Student: The target is a bacterial PII-family nitrogen regulator, one of the proteins that help cells adjust nitrogen use. Target sequence: MSKLKLVVIILNKEEFLDELLEGFLELDVRGATVIDSVGMGQLIANVPIFGGLRSLMSGARPYNKTILTVVDEEKIKPIIDVFEQICGCLDDPGSGLVFVLPVDYARGLQDKALS
The binder is a nanobody. Starting sequence: QVQLVESGGGLVRPGGSLRLSCAASGSSVSSYSMGWYRQAPGKQRELVARILRKGITDYADSVKGRFTISRDNAKNAVYLQMNSLKPEDTAVYYCNALDVGAGYVDYWGQGTQVTVSS

The predicted pose of the binder on its target:
Amino acid sequence: MSKLKLVVIILNKEEFLDELLEGFLELDVRGATVIDSVGMGQLIANVPIFGGLRSLMSGARPYNKTILTVVDEEKIKPIIDVFEQICGCLDDPGSGLVFVLPVDYARGLQDKALS
Amino acid sequence: QVQLVESGGGLVRPGGSLRLSCAASGSSVSSYSMGWYRQAPGKQRELVARILRKGITDYADSVKGRFTISRDNAKNAVYLQMNSLKPEDTAVYYCNALDVGAGYVDYWGQGTQVTVSS
């Protein structure tokens, strides 16, 4: 049996989202869910140390994207390699975060376009 | 439809180098995810290297650092530079073109034999 994994990608540079998802399609990763998200560092950067800066920072907040995809274990390395070639080395500041969790059970994994 | 013809295989001693070529016709290699696969006797065909449409590369762990895939759109060809060859690299090497836009249709060449032995 192949082992299913949940790949979680925190994408700080949202301008790379379309290119990243296109690369995943070429790896036969046909489904992913993209969530608008905010990291703690982004929230702290938007909280003014002095109260007067709060009015200047009101409005749209900076966000990152969280990408969720359930894949066979053999696709993890290709996914990380694609991410780093597009978005930069994960060791570099601001590139993002990738982590992987086991999936004990899943249904609804079908050949379909990205949702 | 794309047609693929491999060349450059042969017999080489361990530690040697070979450069495989995949000549394409009927369609541009730039339209496909291109790859090299290999199959040793009694084993399943396995991915060696691929180059995605935007030039992103992916390598099997066993060849990373020794093999390099490249694409030349002007010559409509894909190459595999194989350095530091080992007896375990002995296999038939196949060129592959994957058309994601056509619903994941694969096109294969006929293969070229690579033999690494003393």
How does the starting design sit?

Tutor: Residues are numbered straight along each chain. Every structure and binding outcome we discuss is computed, not measured. In the model, the nanobody's Arg53 forms salt bridges with target Glu22 and Glu26, and Lys54 pairs with Glu22. Leu52 lies against Gly23 and Glu26, while Ser33 also touches Glu26. Further along, Ile56 meets Val82, Gln85 and Ile86, Thr57 uses its backbone to hydrogen-bond Gln85, and Asp58 touches Pro78 near the like-charged Asp81. Framework Asp61 pairs with Lys77. In CDR3, Val100 and Tyr104 cover Leu25, and Tyr104 reaches Asp28 and Arg30.

Student: The first change is Leu52 to Phe, in CDR2, where Leu52 touches Gly23 and Glu26. What happens?

Tutor: This design is a much poorer predicted binder, so the starting design remains the template. The model gives no reliable placement for Phe52. Perhaps the larger aromatic ring fits poorly here.

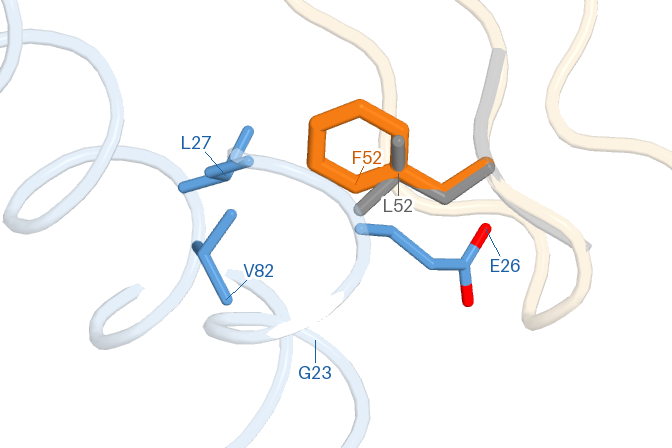
Leu52 to Phe, laid onto the earlier design's pose, with target Gly23, Glu26, Leu27 and Val82; old side chain gray, new one orange, target residues blue. These views use one predicted model apiece and draw its polar contacts as dashes; only those that persist from model to model count as bonds in the text.

Student: Next come three changes together: Leu52 to Arg, Arg53 to Tyr and Tyr104 to Val. Arg53 holds Glu22 and Glu26, and Tyr104 hydrogen-bonds the backbone of Leu25.

Tutor: Predicted affinity decreases sharply, and the template stays put. No dependable new contacts can be read. Losing Arg53's positive charge beside two glutamates may contribute, but the three changes can't be separated.

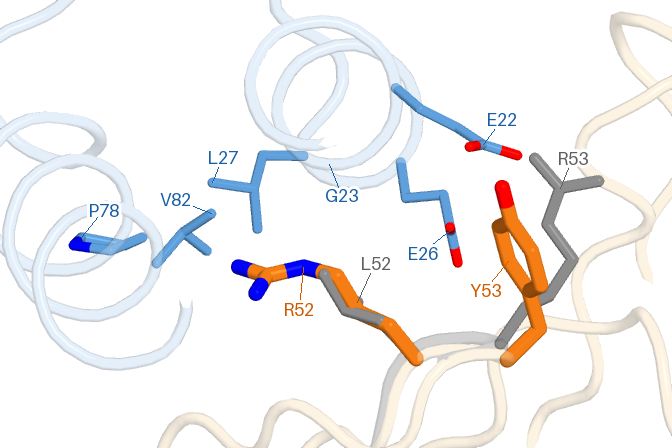
Leu52 to Arg and Arg53 to Tyr, laid onto the earlier design's pose, with target Glu22, Gly23, Glu26, Leu27, Pro78 and Val82.

Student: Now three neighbours in CDR2: Ile56 to Met, Thr57 to Asp and Asp58 to Thr. The old residues touch Val82, Gln85, Ile86 and Pro78, with Asp58 close to Asp81.

Tutor: The design is predicted to bind far more tightly, and it becomes the template. Met56 keeps Gln85 and Ile86, Asp57 keeps the backbone hydrogen bond to Gln85, and Thr58 touches Pro78 and hydrogen-bonds Asp81. Elsewhere, Ser33 gains a hydrogen bond to Glu26's backbone, while Tyr104 loses its bond to Leu25's backbone. Replacing an acid near Asp81 with a neutral polar residue plausibly helps, though the gain belongs to all three changes.

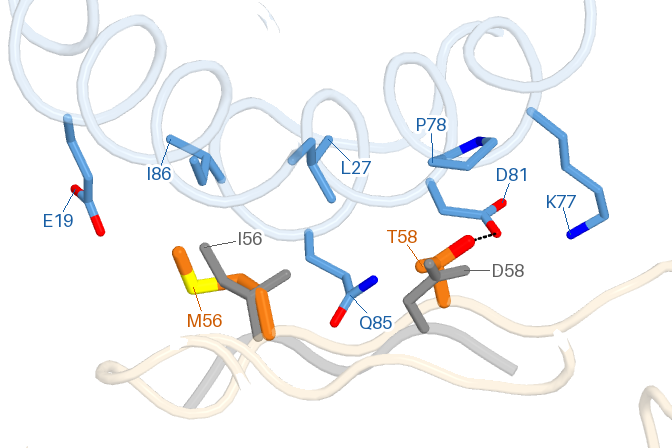
Ile56 to Met and Asp58 to Thr, with target Glu19, Leu27, Lys77, Pro78, Asp81, Gln85 and Ile86.

Student: What about Ser33 to Asp, in CDR1? Ser33 touches Glu26 and hydrogen-bonds its backbone.

Tutor: That brings a large predicted loss, so the template is unchanged. The model can't place Asp33 with confidence. A likely reason is repulsion between the new negative charge and Glu26.

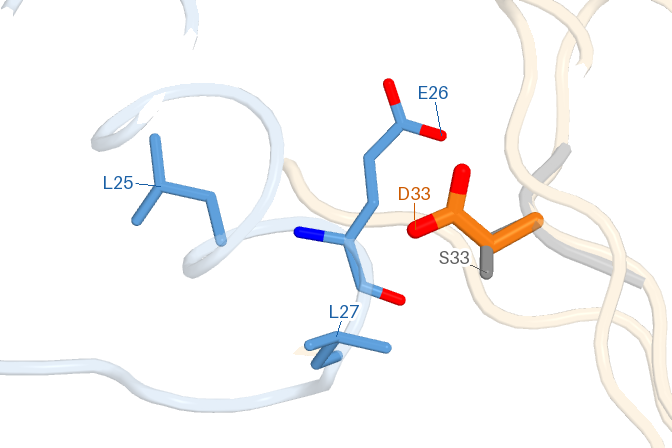
Ser33 to Asp, laid onto the earlier design's pose, with target Leu25, Glu26 and Leu27.

Student: The next design pairs Arg50 to His with Met56 to Leu. Arg50 touches Leu27; Met56 touches Gln85 and Ile86.

Tutor: It is predicted to bind much more weakly, and the template holds. With no trustworthy placement for either new residue, the contacts don't explain the loss or show which change matters.

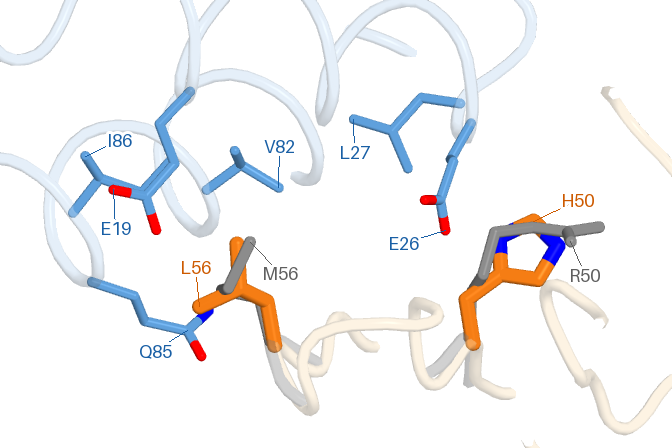
Arg50 to His and Met56 to Leu, with target Glu19, Glu26, Leu27, Val82, Gln85 and Ile86.

Student: Then Thr58 to Asp, alone. This restores the starting residue at 58 but keeps Met56 and Asp57. Thr58 touches Pro78 and hydrogen-bonds Asp81.

Tutor: The change is expected to hurt badly, and the template stays. The whole nanobody is modelled in a different position, with Asp58 now against Leu114. Repulsion from Asp81 is a reasonable explanation for losing the earlier arrangement.

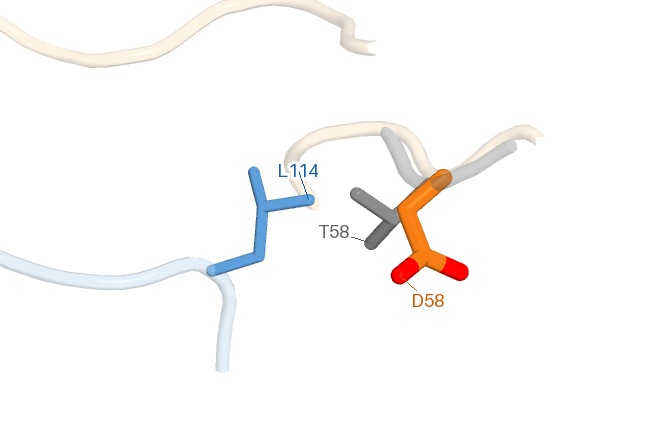
Thr58 to Asp, with the old binder laid onto the new pose and target Leu114 drawn.

Student: Suppose Asp57 goes back to Thr while Thr58 becomes Leu. Asp57's backbone bonds Gln85, and Thr58 holds Asp81.

Tutor: This is a far poorer predicted binder, and the template carries on. The new contacts are too uncertain to read. Leu58 cannot offer a side-chain hydrogen bond to Asp81, which may matter, but the pair doesn't isolate it.

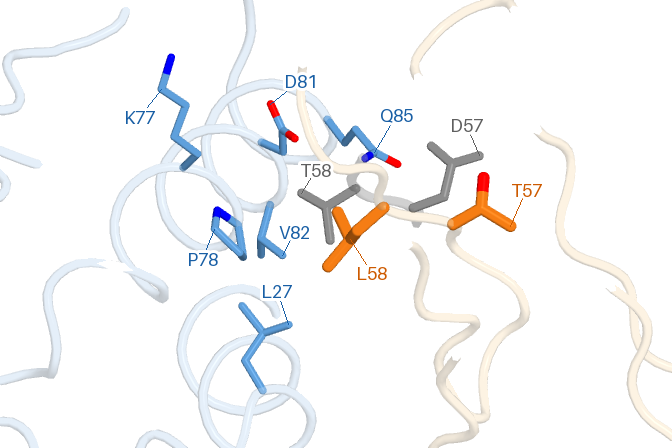
Asp57 to Thr and Thr58 to Leu, with target Leu27, Lys77, Pro78, Asp81, Val82 and Gln85.

Student: Another trio: Arg50 to Trp, Asp57 to Thr and Leu98 to Phe. Arg50 touches Leu27, Asp57's backbone bonds Gln85, and Leu98, in CDR3, touches Glu26 and Asp28.

Tutor: Predicted affinity decreases by a wide margin; the template remains. None of the three is placed confidently. The added aromatic bulk at 50 and 98 may be hard to accommodate, though no single change can be blamed.

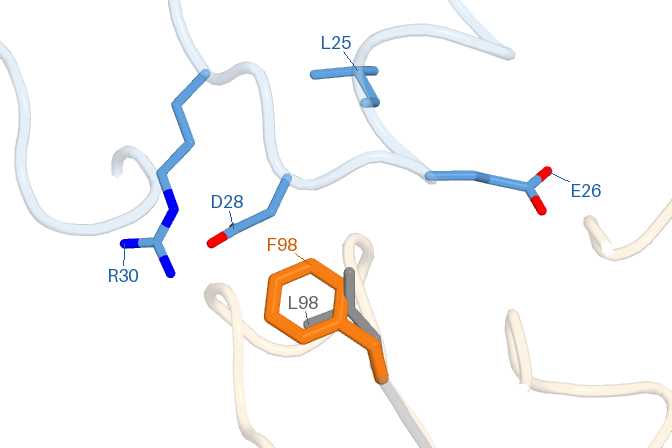
Leu98 to Phe, laid onto the earlier design's pose, with target Leu25, Glu26, Asp28 and Arg30.

Student: Now Tyr104 to Lys, by itself in CDR3. In the template, Tyr104 touches Leu25 and Arg30.

Tutor: Here there is a clear predicted gain, and this design becomes the template. Curiously, Lys104 makes only slight contact with Leu25, Val29 and Arg30, so the contacts alone don't account for it. Its positive charge may benefit from nearby Asp28.

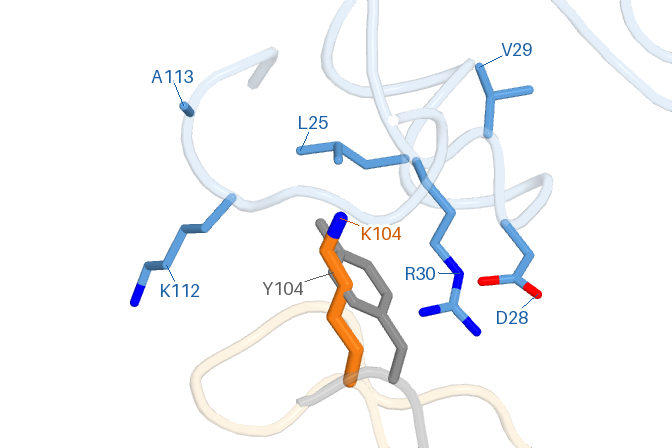
Tyr104 to Lys, with target Leu25, Asp28, Val29, Arg30, Lys112 and Ala113.

Student: Next, Met56 to Arg, Thr58 to Leu and Val100 to Leu. Met56 touches Gln85 and Ile86, Thr58 holds Asp81, and Val100 covers Leu25 and Glu26.

Tutor: The trio is predicted to bind much more weakly, so the template survives. The nanobody shifts. Arg56 gains a salt bridge with Glu19 and Arg50 gains one with Glu26, yet Leu58 leaves Asp81 for Gln85 and Ile86, and Ser33 loses Glu26. Leu100 meets Glu22 and Leu25. The new charge pairs apparently don't make up for what is lost.

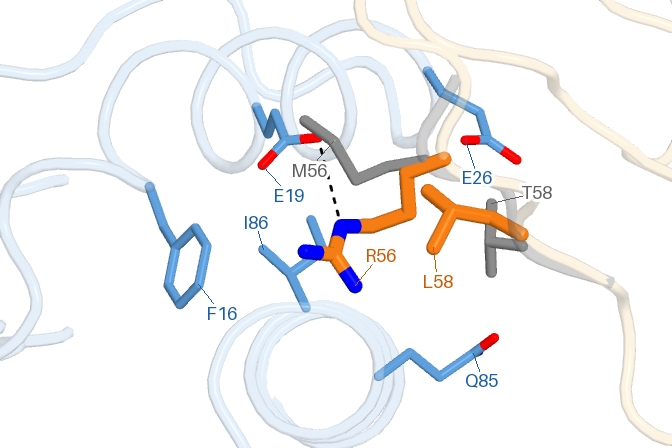
Met56 to Arg and Thr58 to Leu, with the old binder laid onto the new pose and target Phe16, Glu19, Glu26, Gln85 and Ile86.

Student: And Met56 to Val with Thr58 to Leu? The same template contacts are at stake: Gln85 and Ile86 for Met56, Pro78 and Asp81 for Thr58.

Tutor: Again a large predicted loss, and no new template. Neither residue has a dependable placement. Val56 is smaller than Met and Leu58 lacks Thr's hydroxyl; either could contribute.

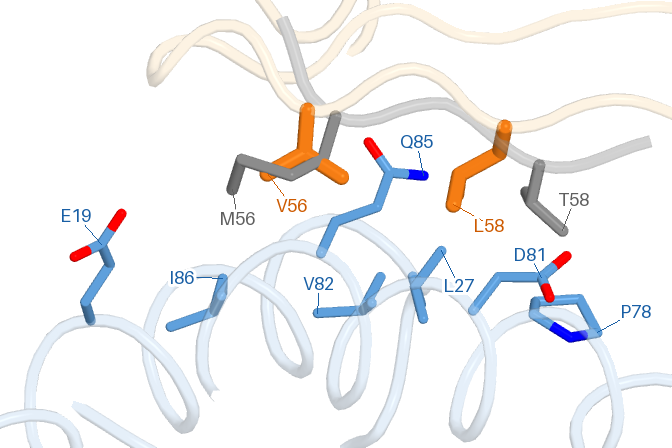
Met56 to Val and Thr58 to Leu, with target Glu19, Leu27, Pro78, Asp81, Val82, Gln85 and Ile86.

Student: Consider Ser33 to Asn plus Thr58 to Trp. Ser33 bonds Glu26's backbone, and Thr58 bonds Asp81.

Tutor: Together they are expected to hurt severely, leaving the template as it is. The model settles on no clear contacts. Trp58 is much bulkier than Thr, a possible problem, but Asn33's share is unknown.

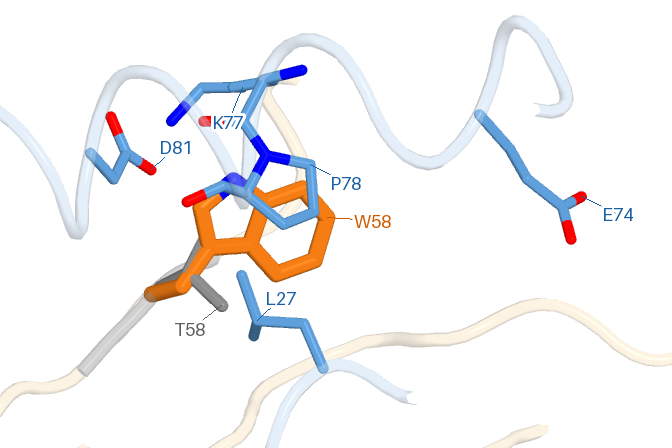
Thr58 to Trp, laid onto the earlier design's pose, with target Leu27, Glu74, Lys77, Pro78 and Asp81.

Student: Now Tyr59 to Trp and Leu98 to Asn. Tyr59's backbone bonds Lys77, while Leu98 touches Glu26 and Asp28.

Tutor: The result is a much poorer predicted binder, and the template stands. Trp59 keeps the backbone bond to Lys77, but Asn98 has no lasting target contact. Swapping an apolar side chain for a polar one at 98 may be the cost, though the pair leaves that unproven.

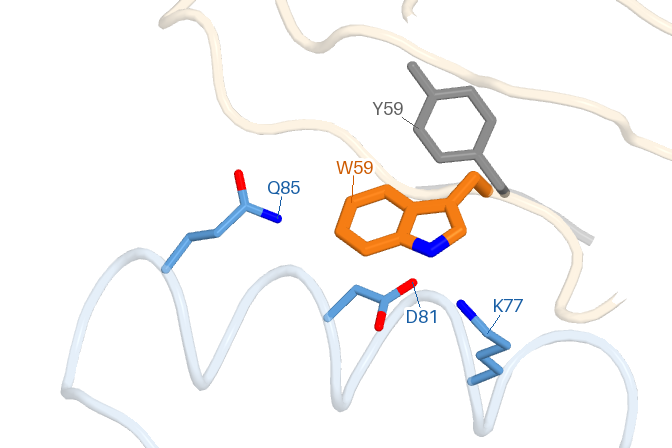
Tyr59 to Trp, with target Lys77, Asp81 and Gln85.

Student: The next trio is Lys54 to Ser, Met56 to Ser and Thr58 to Leu. Lys54 forms a salt bridge with Glu19; Met56 and Thr58 touch what they did before.

Tutor: Predicted affinity drops heavily, and the template is kept. No reliable contacts replace the old ones. Giving up Lys54's charge opposite Glu19 could be part of it, but the causes remain tangled.

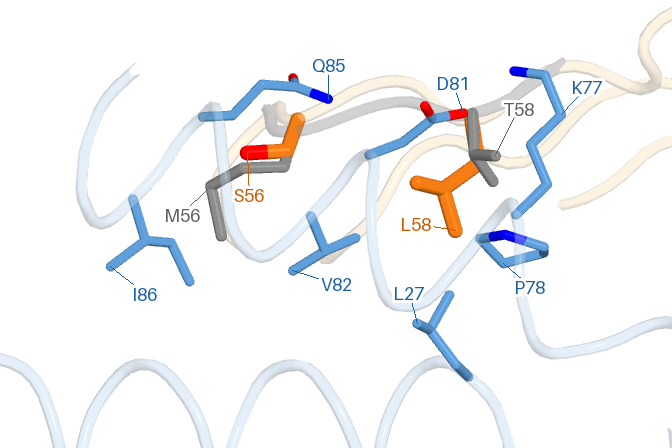
Met56 to Ser and Thr58 to Leu, laid onto the earlier design's pose, with target Leu27, Lys77, Pro78, Asp81, Val82, Gln85 and Ile86.

Student: Then two CDR3 changes, Gly101 to Asn and Asp106 to Ala. Neither old residue has a steady target contact.

Tutor: The pair brings a clear predicted gain and becomes the template. Asn101 still touches nothing consistently, but Ala106 now meets Ala113, and Leu98 and Trp108 both reach Leu114. Small, apolar Ala106 seems to suit this patch, although the two changes aren't tested apart.

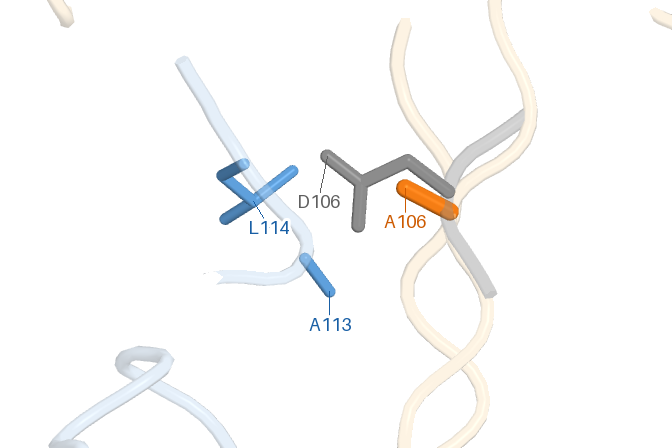
Asp106 to Ala, with target Ala113 and Leu114.

Student: Finally for position 58, what does Thr58 to Leu do alone? Thr58 touches Pro78 and hydrogen-bonds Asp81.

Tutor: Alone, it still produces a large predicted loss, so the template is retained. Leu58 touches Asp81 and Val82 but loses the hydrogen bond, and Tyr59's backbone bond to Lys77 disappears too. An apolar side chain seems a poor substitute for Thr beside charged Asp81.

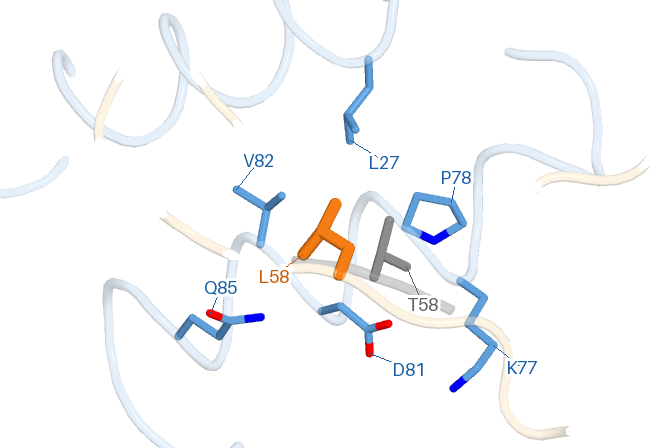
Thr58 to Leu, with target Leu27, Lys77, Pro78, Asp81, Val82 and Gln85.

Student: So which design finishes best?

Tutor: The template carrying Met56, Asp57, Thr58, Lys104, Asn101 and Ala106, a far better predicted binder than the start. Final sequence: QVQLVESGGGLVRPGGSLRLSCAASGSSVSSYSMGWYRQAPGKQRELVARILRKGMDTYADSVKGRFTISRDNAKNAVYLQMNSLKPEDTAVYYCNALDVNAGKVAYWGQGTQVTVSS

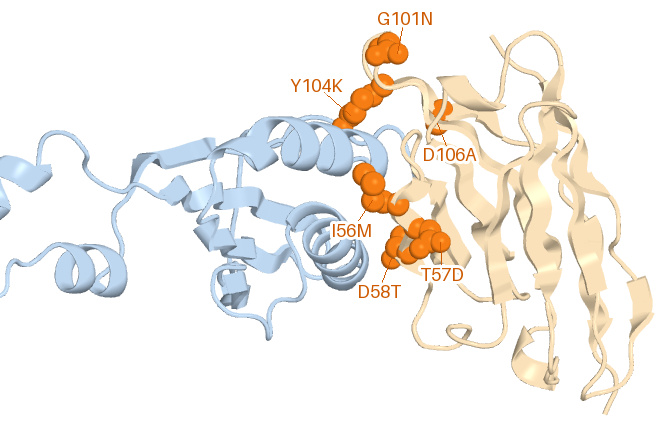
The whole final complex, target pale blue and binder pale orange, with the side chains that differ from the start as orange spheres.

Student: What does this target want from a binder?

Tutor: The predictions favor a neutral, polar Thr at 58, bonded to Asp81; Asp and Leu each fail there alone. At 33 they favor small, uncharged Ser beside Glu26 and disfavor Asp, while Asn is unresolved. Leu52 suits its place better than Phe. Arg53 and Lys54 offer positive charge to the acidic helix, a sensible feature to keep, though their replacements are only tested in groups. Lys is preferred to Tyr at 104, where the final model pairs it with Asp28.

Other lessons are looser. Met56 lies against Gln85 and Ile86, and Asp57 and Tyr59 contribute backbone bonds, but no change at these three is tested alone. Asp61 pairs with Lys77 throughout and is never varied. In CDR3, apolar Leu98, Val100 and Ala106 line the surface around Leu25, Ala113 and Leu114, with Trp108 alongside. Above all, avoid placing acids near Glu26 or Asp81, and don't assume that an extra salt bridge makes up for a displaced interface.